# Shaping a minibinder for a glyoxalase family protein

The starting design is a 63-residue, three-helix minibinder against a glyoxalase/bleomycin resistance/dioxygenase family protein. Its first helix lies along a target helix, while its third reaches across the neighbouring strands and loop.

Target sequence: MATIQNITFACDEPVRLAEFWEAALGYGRPEFPEEFLREIDAAIERGELDPTAWAMLVPPDGRGPRLLFRRRPKTREAEVERLVGLGATVVETKSQRVAPVEETWTVMKDPEGNGFCVQ

Starting binder sequence: MSPNEAFFQRIYEKMLELGLPEEAEQFAEEVEEKRRRSGSGGKLELADIMEALYRFWERLKRR

Every structure and binding outcome here comes from computation, and none from measurement. Substitutions are always in the binder, and target residues are marked as such.

## p.Ala47Leu/p.Arg55Asp

Q: Will p.Ala47Leu/p.Arg55Asp let the binder engage the target more strongly?

A: Yes, it is predicted to bind more strongly. In helix 3, Ala47 meets only target Arg70, whereas leucine also reaches target Trp54 and Leu68. Asp55 gives up a hydrogen bond to target Gln5 but replaces a like-charge pairing with a salt bridge to target Arg66. Either change could outweigh the polar contacts lost elsewhere, and both are carried forward.

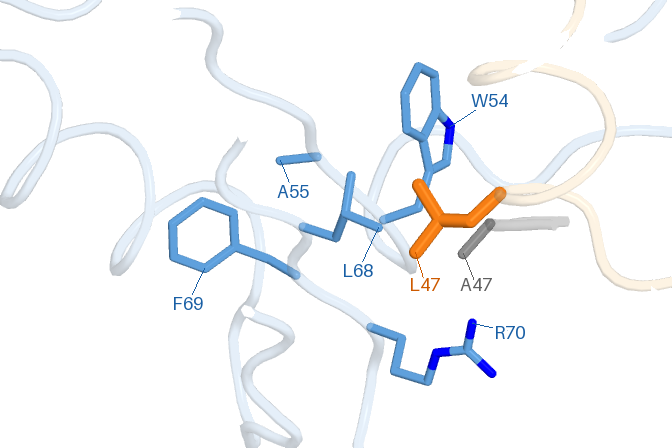
The p.Ala47Leu site, with the old side chain gray, the new one orange, and target residues including Trp54, Leu68 and Arg70 blue. These views use one predicted model apiece and draw its polar contacts as dashes; some don't hold up in repeat predictions, and the text doesn't count them.

## p.Lys14Tyr/p.Leu47Phe

Q: What does p.Lys14Tyr/p.Leu47Phe do to the interaction with the target?

A: It greatly loosens the predicted interaction. Tyr14, in helix 1, loses lysine's salt bridge to target Glu39. Phe47 loses target Trp54 and Leu68, suggesting that a ring fits these strands poorly.

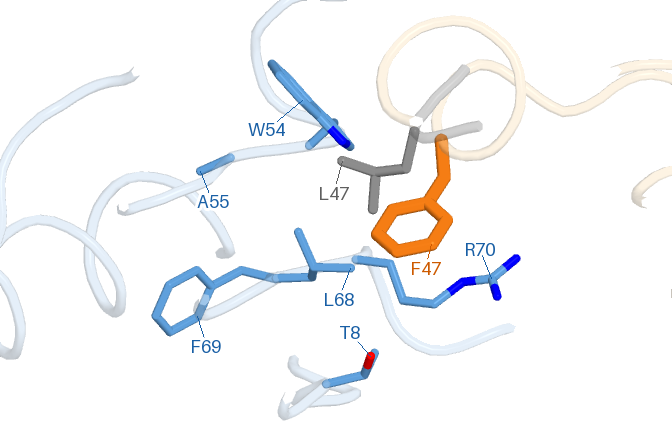
The p.Leu47Phe site with target Trp54, Leu68 and Arg70.

## p.Arg10Tyr

Q: Is the p.Arg10Tyr design worse at binding than the best design so far?

A: Yes, it is predicted to be far worse. Arg10, in helix 1, rests against target Arg46 and forms a salt bridge with target Glu48. Tyrosine loses both and meets target Glu39 instead, while neighbouring helix 1 contacts fall away. Arginine's contacts appear worth the like charge nearby.

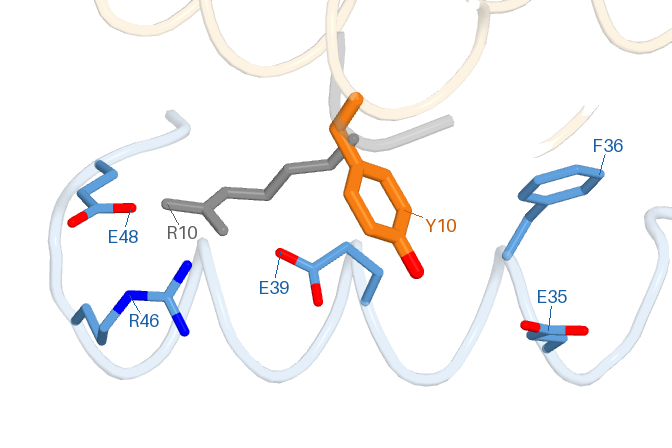
The p.Arg10Tyr site with target Glu39, Arg46 and Glu48.

## p.Glu51Val

Q: Will p.Glu51Val strengthen the binder's hold?

A: Yes, the modelled hold is stronger. Glu51, in helix 3, has a hydrogen bond to target Asn6 and a salt bridge to target Arg66. Valine gives these up, keeps target Leu68 and adds target Met56. This largely nonpolar patch probably prefers a small, uncharged side chain. Val51 is carried forward.

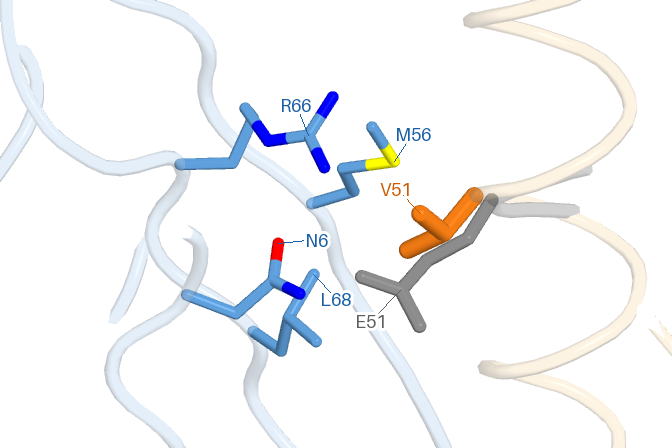
The p.Glu51Val site with target Asn6, Met56, Arg66 and Leu68.

## p.Glu45Gln

Q: How does p.Glu45Gln affect the interaction?

A: Nothing notable happens; the predicted interaction holds. This loop position trades a salt bridge with target Arg70 for a hydrogen bond, so its charge seems dispensable. Glu45 stays.

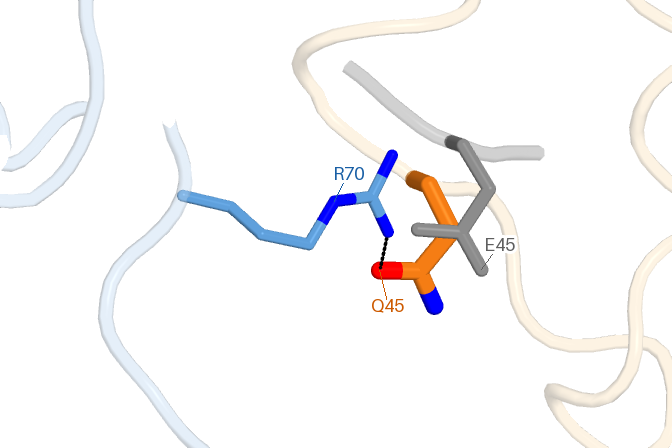
The p.Glu45Gln site with target Arg70.

## p.Lys14Leu/p.Glu45Gln

Q: Does p.Lys14Leu/p.Glu45Gln bind worse than the best design so far?

A: No, their predicted binding is comparable. Leu14 keeps target Phe36 and exchanges target Glu39 for Glu35, while Gln45 only grazes target Arg70. Binder Arg10 picks up the salt bridge to target Glu39, which may compensate. Neither substitution is kept.

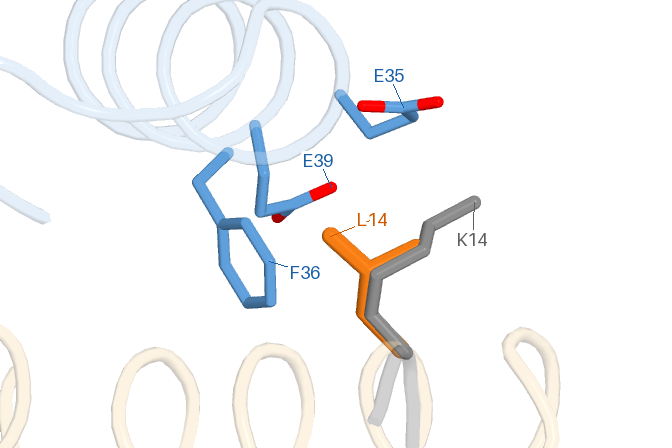
The p.Lys14Leu site with target Glu35, Phe36 and Glu39.

## p.Leu18Arg

Q: Will p.Leu18Arg make the binder engage more strongly?

A: No, it is expected to engage less strongly. Arginine at this helix 1 position gains a salt bridge to target Glu35 but leaves target Phe36. Covering that aromatic ring apparently matters more than adding a charge pair.

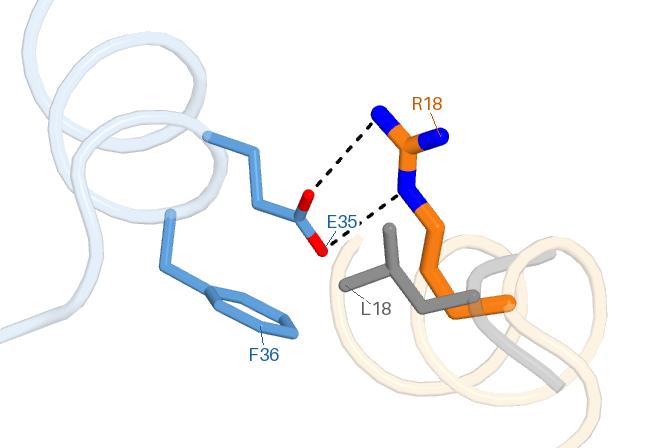
The p.Leu18Arg site with target Glu35 and Phe36.

## p.Arg10Leu/p.Glu45Asp

Q: What does p.Arg10Leu/p.Glu45Asp do to the interaction?

A: It loosens the computed interaction sharply. Asp45 preserves the salt bridge to target Arg70, but Leu10 leaves target Arg46 and Glu48 for Glu39. Tyrosine does the same on its own, making position 10 the likelier cause.

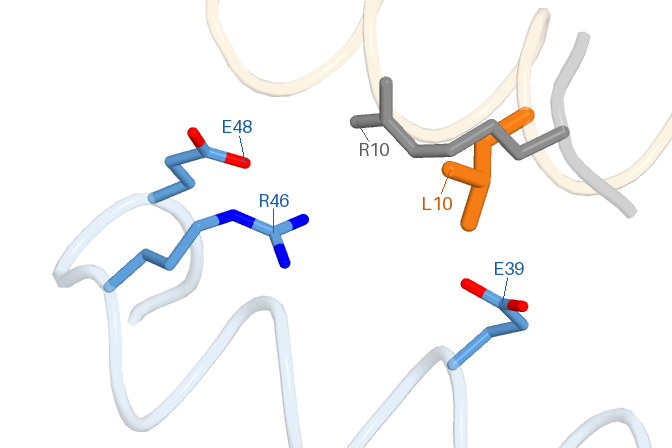
The p.Arg10Leu site with target Glu39, Arg46 and Glu48.

## p.Leu47Lys/p.Met50Glu

Q: Is p.Leu47Lys/p.Met50Glu a poorer binder than the best design so far?

A: Yes, far poorer in the prediction. Both helix 3 positions still touch target Trp54, but Lys47 loses target Leu68 and Arg70, and Glu50 loses target Phe32. Placing charges against this mostly hydrophobic surface is probably costly.

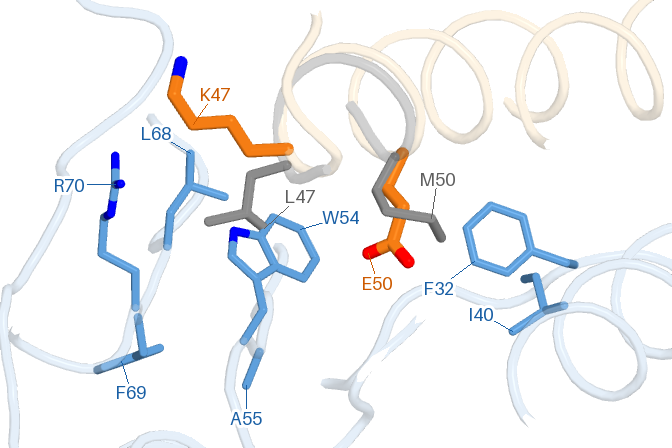
The p.Leu47Lys/p.Met50Glu sites with target Phe32, Trp54, Leu68 and Arg70.

## p.Met15Val/p.Leu46Trp

Q: Will p.Met15Val/p.Leu46Trp give a stronger grip on the target?

A: No, the predicted grip is much weaker. Val15, in helix 1, still meets target Phe36, and Trp46, in helix 3, adds target Ile40 to Leu49 and Trp54. However, binder Lys14 loses its salt bridge and binder Arg10 leaves target Arg46. Either the bulky ring or the shorter valine may unsettle helix 1.

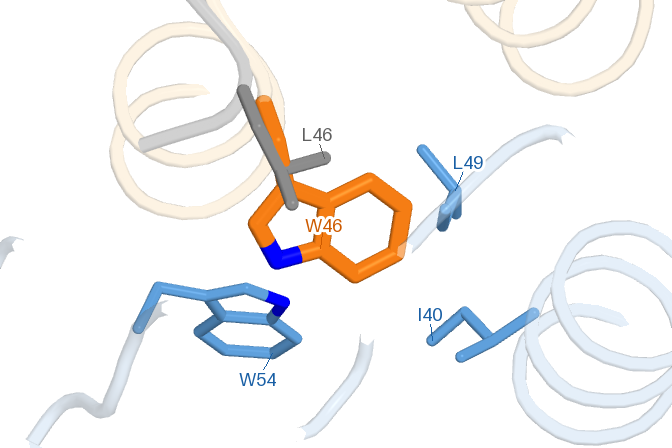
The p.Leu46Trp site with target Ile40, Leu49 and Trp54.

## p.Arg10Lys/p.Met50Phe

Q: How does p.Arg10Lys/p.Met50Phe change the interaction?

A: It loosens the modelled interaction. Phe50 adds target Ile40 and Leu49, but Lys10 loses target Arg46 and Glu48 and only brushes target Glu39. Positive charge alone may not replace arginine's reach, though the two effects are not separated.

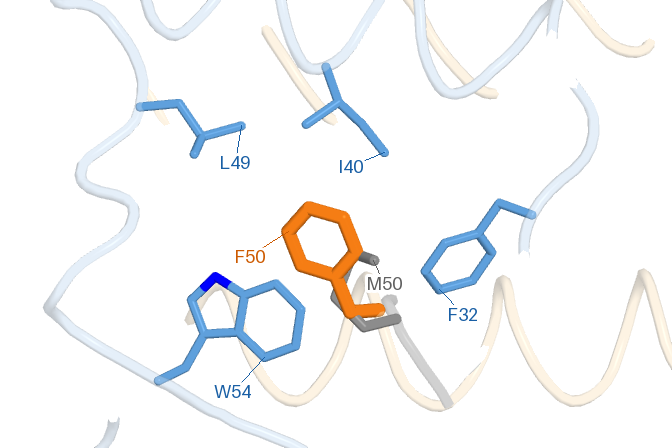
The p.Met50Phe site with target Phe32, Ile40, Leu49 and Trp54.

## p.Leu47Tyr/p.Trp57Phe

Q: Is p.Leu47Tyr/p.Trp57Phe worse at binding than the best design so far?

A: Yes, it is predicted to be worse. Phe57, in helix 3, keeps target Pro33 and adds target Glu31 and Phe32. Tyr47, like phenylalanine there, loses target Trp54 and Leu68, again hinting that a ring fits poorly.

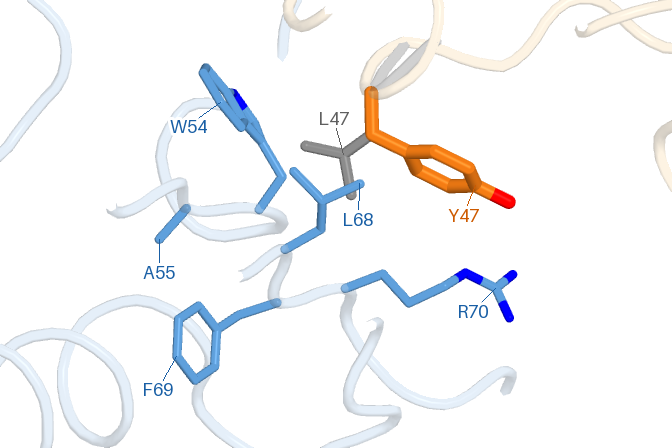
The p.Leu47Tyr site with target Trp54, Leu68 and Arg70.

## p.Phe7Met/p.Ile11Trp

Q: Will p.Phe7Met/p.Ile11Trp let the binder engage more strongly?

A: No, computed binding is far weaker. In helix 1, Met7 keeps target Leu49 but loses target Ile40 and Ala43. Trp11 gains target Ile40, yet binder Lys14 parts from target Glu39. Moving the bulk along the helix may spoil its fit.

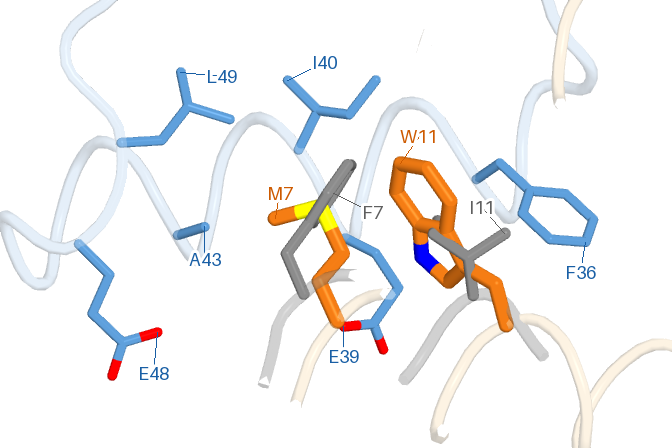
The p.Phe7Met/p.Ile11Trp sites with target Phe36, Glu39, Ile40, Ala43 and Leu49.

## p.Arg62Ala

Q: What does p.Arg62Ala do to the interaction?

A: Very little; the predicted interaction holds. Neither side chain makes lasting contact with the target from this end of helix 3. Arg62 stays.

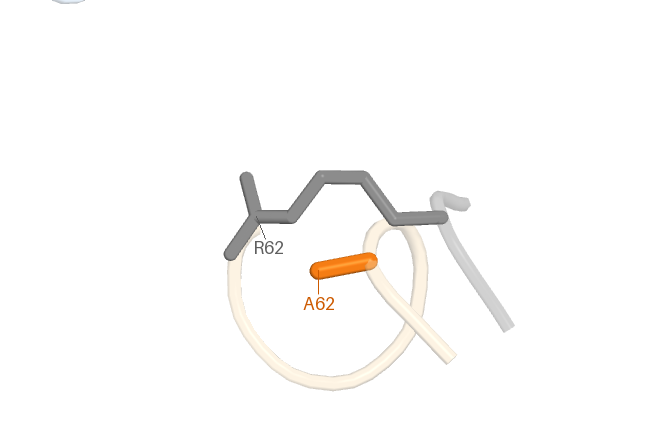
The p.Arg62Ala site, with no target residue near enough to draw.

## p.Met15Tyr/p.Lys61His

Q: Does p.Met15Tyr/p.Lys61His bind worse than the best design so far?

A: Yes, it is expected to bind far worse. His61, in helix 3, loses only a glancing contact with target Glu31. Tyr15 still meets target Phe36, but binder Phe56 no longer does, so tyrosine may crowd the cluster around that ring.

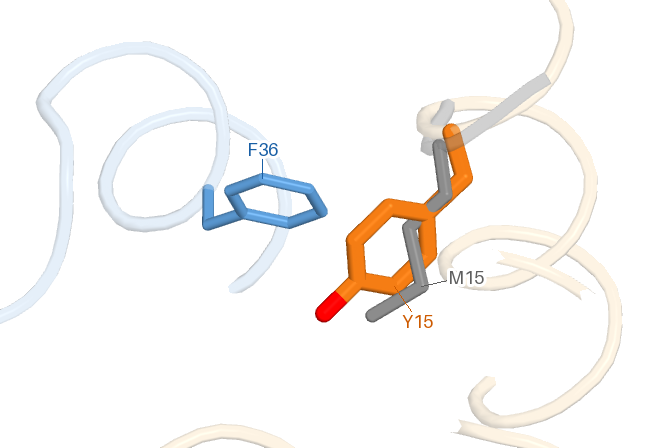
The p.Met15Tyr site with target Phe36.

## p.Ile49Val/p.Val51Thr

Q: Will p.Ile49Val/p.Val51Thr strengthen binding?

A: No, predicted binding is about as strong. Position 49, in helix 3, has no persistent target contact either way. Threonine, shaped much like valine, keeps target Met56 and Leu68. Neither substitution is kept.

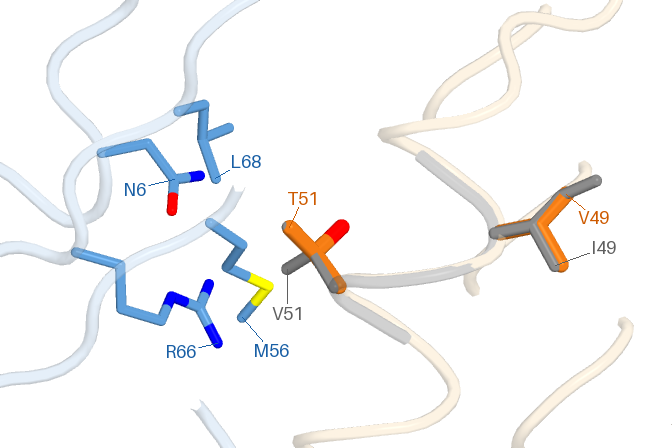
The p.Ile49Val/p.Val51Thr sites with target Asn6, Met56, Arg66 and Leu68.

## p.Lys14Leu/p.Glu33Ala

Q: How does p.Lys14Leu/p.Glu33Ala affect the interaction?

A: The modelled interaction stays about the same. Position 33, in helix 2, lies off the interface. Leu14 again meets target Glu35 and Phe36, while binder Arg10 takes over the bridge to target Glu39. The pair is not carried forward.

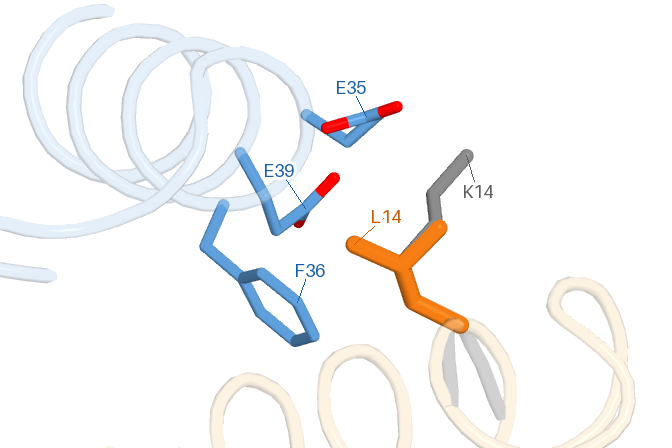
The p.Lys14Leu site with target Glu35, Phe36 and Glu39.

## p.Ala6Lys/p.Leu46Ala

Q: Is p.Ala6Lys/p.Leu46Ala worse at binding than the best design so far?

A: No, it is predicted to be better. Lys6, in helix 1, lies against target Glu48, which alanine scarcely reaches. Ala46 releases target Leu49 but keeps target Trp54. Binder Met50 gains target Ile40 and binder Asp48 bridges to target Arg70, although binder Val51 loses target Met56. The smaller side chain may let helix 3 settle differently, but either substitution could be responsible. Both are carried forward.

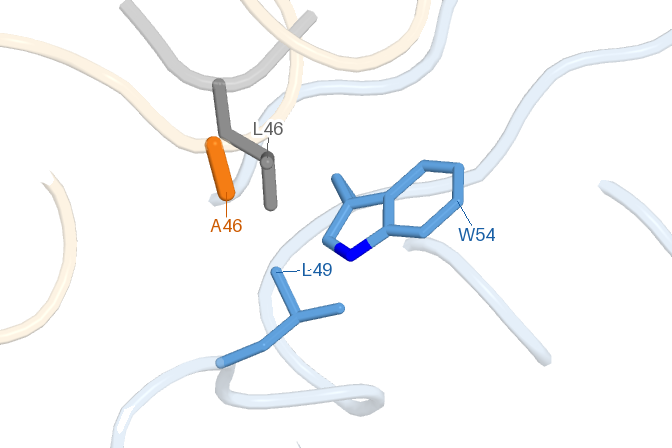
The p.Leu46Ala site with target Leu49 and Trp54.

## p.Met15Leu/p.Val51Thr

Q: Will p.Met15Leu/p.Val51Thr let the binder engage more strongly?

A: No, it is predicted to engage less strongly. Leu15 still touches target Phe36, but binder Ile11, Lys14 and Leu18 all lose it. Thr51 only skims target Met56, Arg66 and Leu68. Threonine's earlier tolerance points toward Leu15, though the surrounding design now differs.

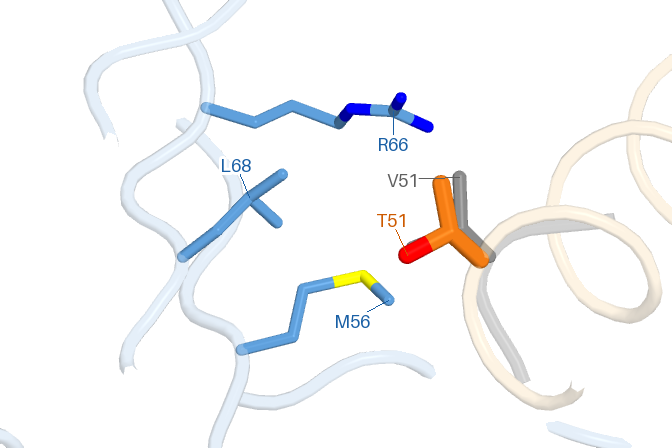
The p.Val51Thr site with target Met56, Arg66 and Leu68.

## The final design

The best design overall carries p.Ala6Lys/p.Leu46Ala/p.Ala47Leu/p.Glu51Val/p.Arg55Asp. It is predicted to bind far better than the start, with a confidently modelled interface.

Final binder sequence: MSPNEKFFQRIYEKMLELGLPEEAEQFAEEVEEKRRRSGSGGKLEALDIMVALYDFWERLKRR

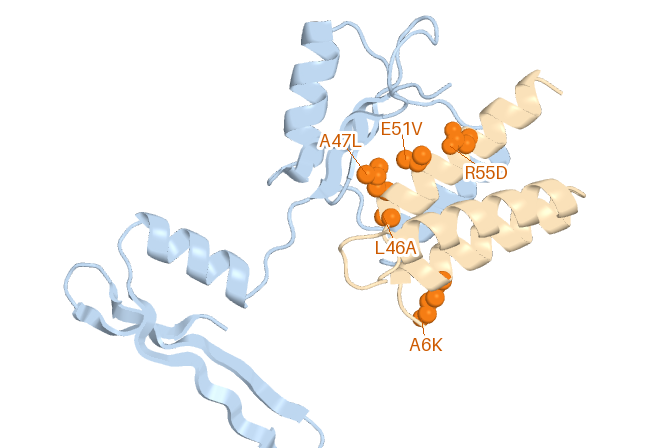
The final complex, with the target pale blue, the binder pale orange, and side chains that differ from the start as orange spheres.

## What this target wants

Along the target's helix, the predictions favor close hydrophobic cover. Binder Ile11, Met15, Leu18, Leu53 and Phe56 surround target Phe36, and binder Phe7 covers target Ile40, Ala43 and Leu49. They also favor arginine at binder position 10, paired with target Glu48.

Over the strands, they favor leucine at binder position 47, methionine at 50 and a small, uncharged residue at 51. Binder Asp55 opposite target Arg66, and binder Lys6 with Ala46, belong to improved designs but are never tested alone. Binder Tyr54 and Trp57 add aromatic contacts with the target's loop, while binder positions 33, 45, 49 and 62 appear tolerant.

The predictions argue against replacing binder Arg10 or trading cover of target Phe36 for a salt bridge. On the less certain evidence of paired substitutions, they also discourage replacing binder Met15, adding bulk at 11 or 46, placing rings at 47, and putting charges at 47 or 50.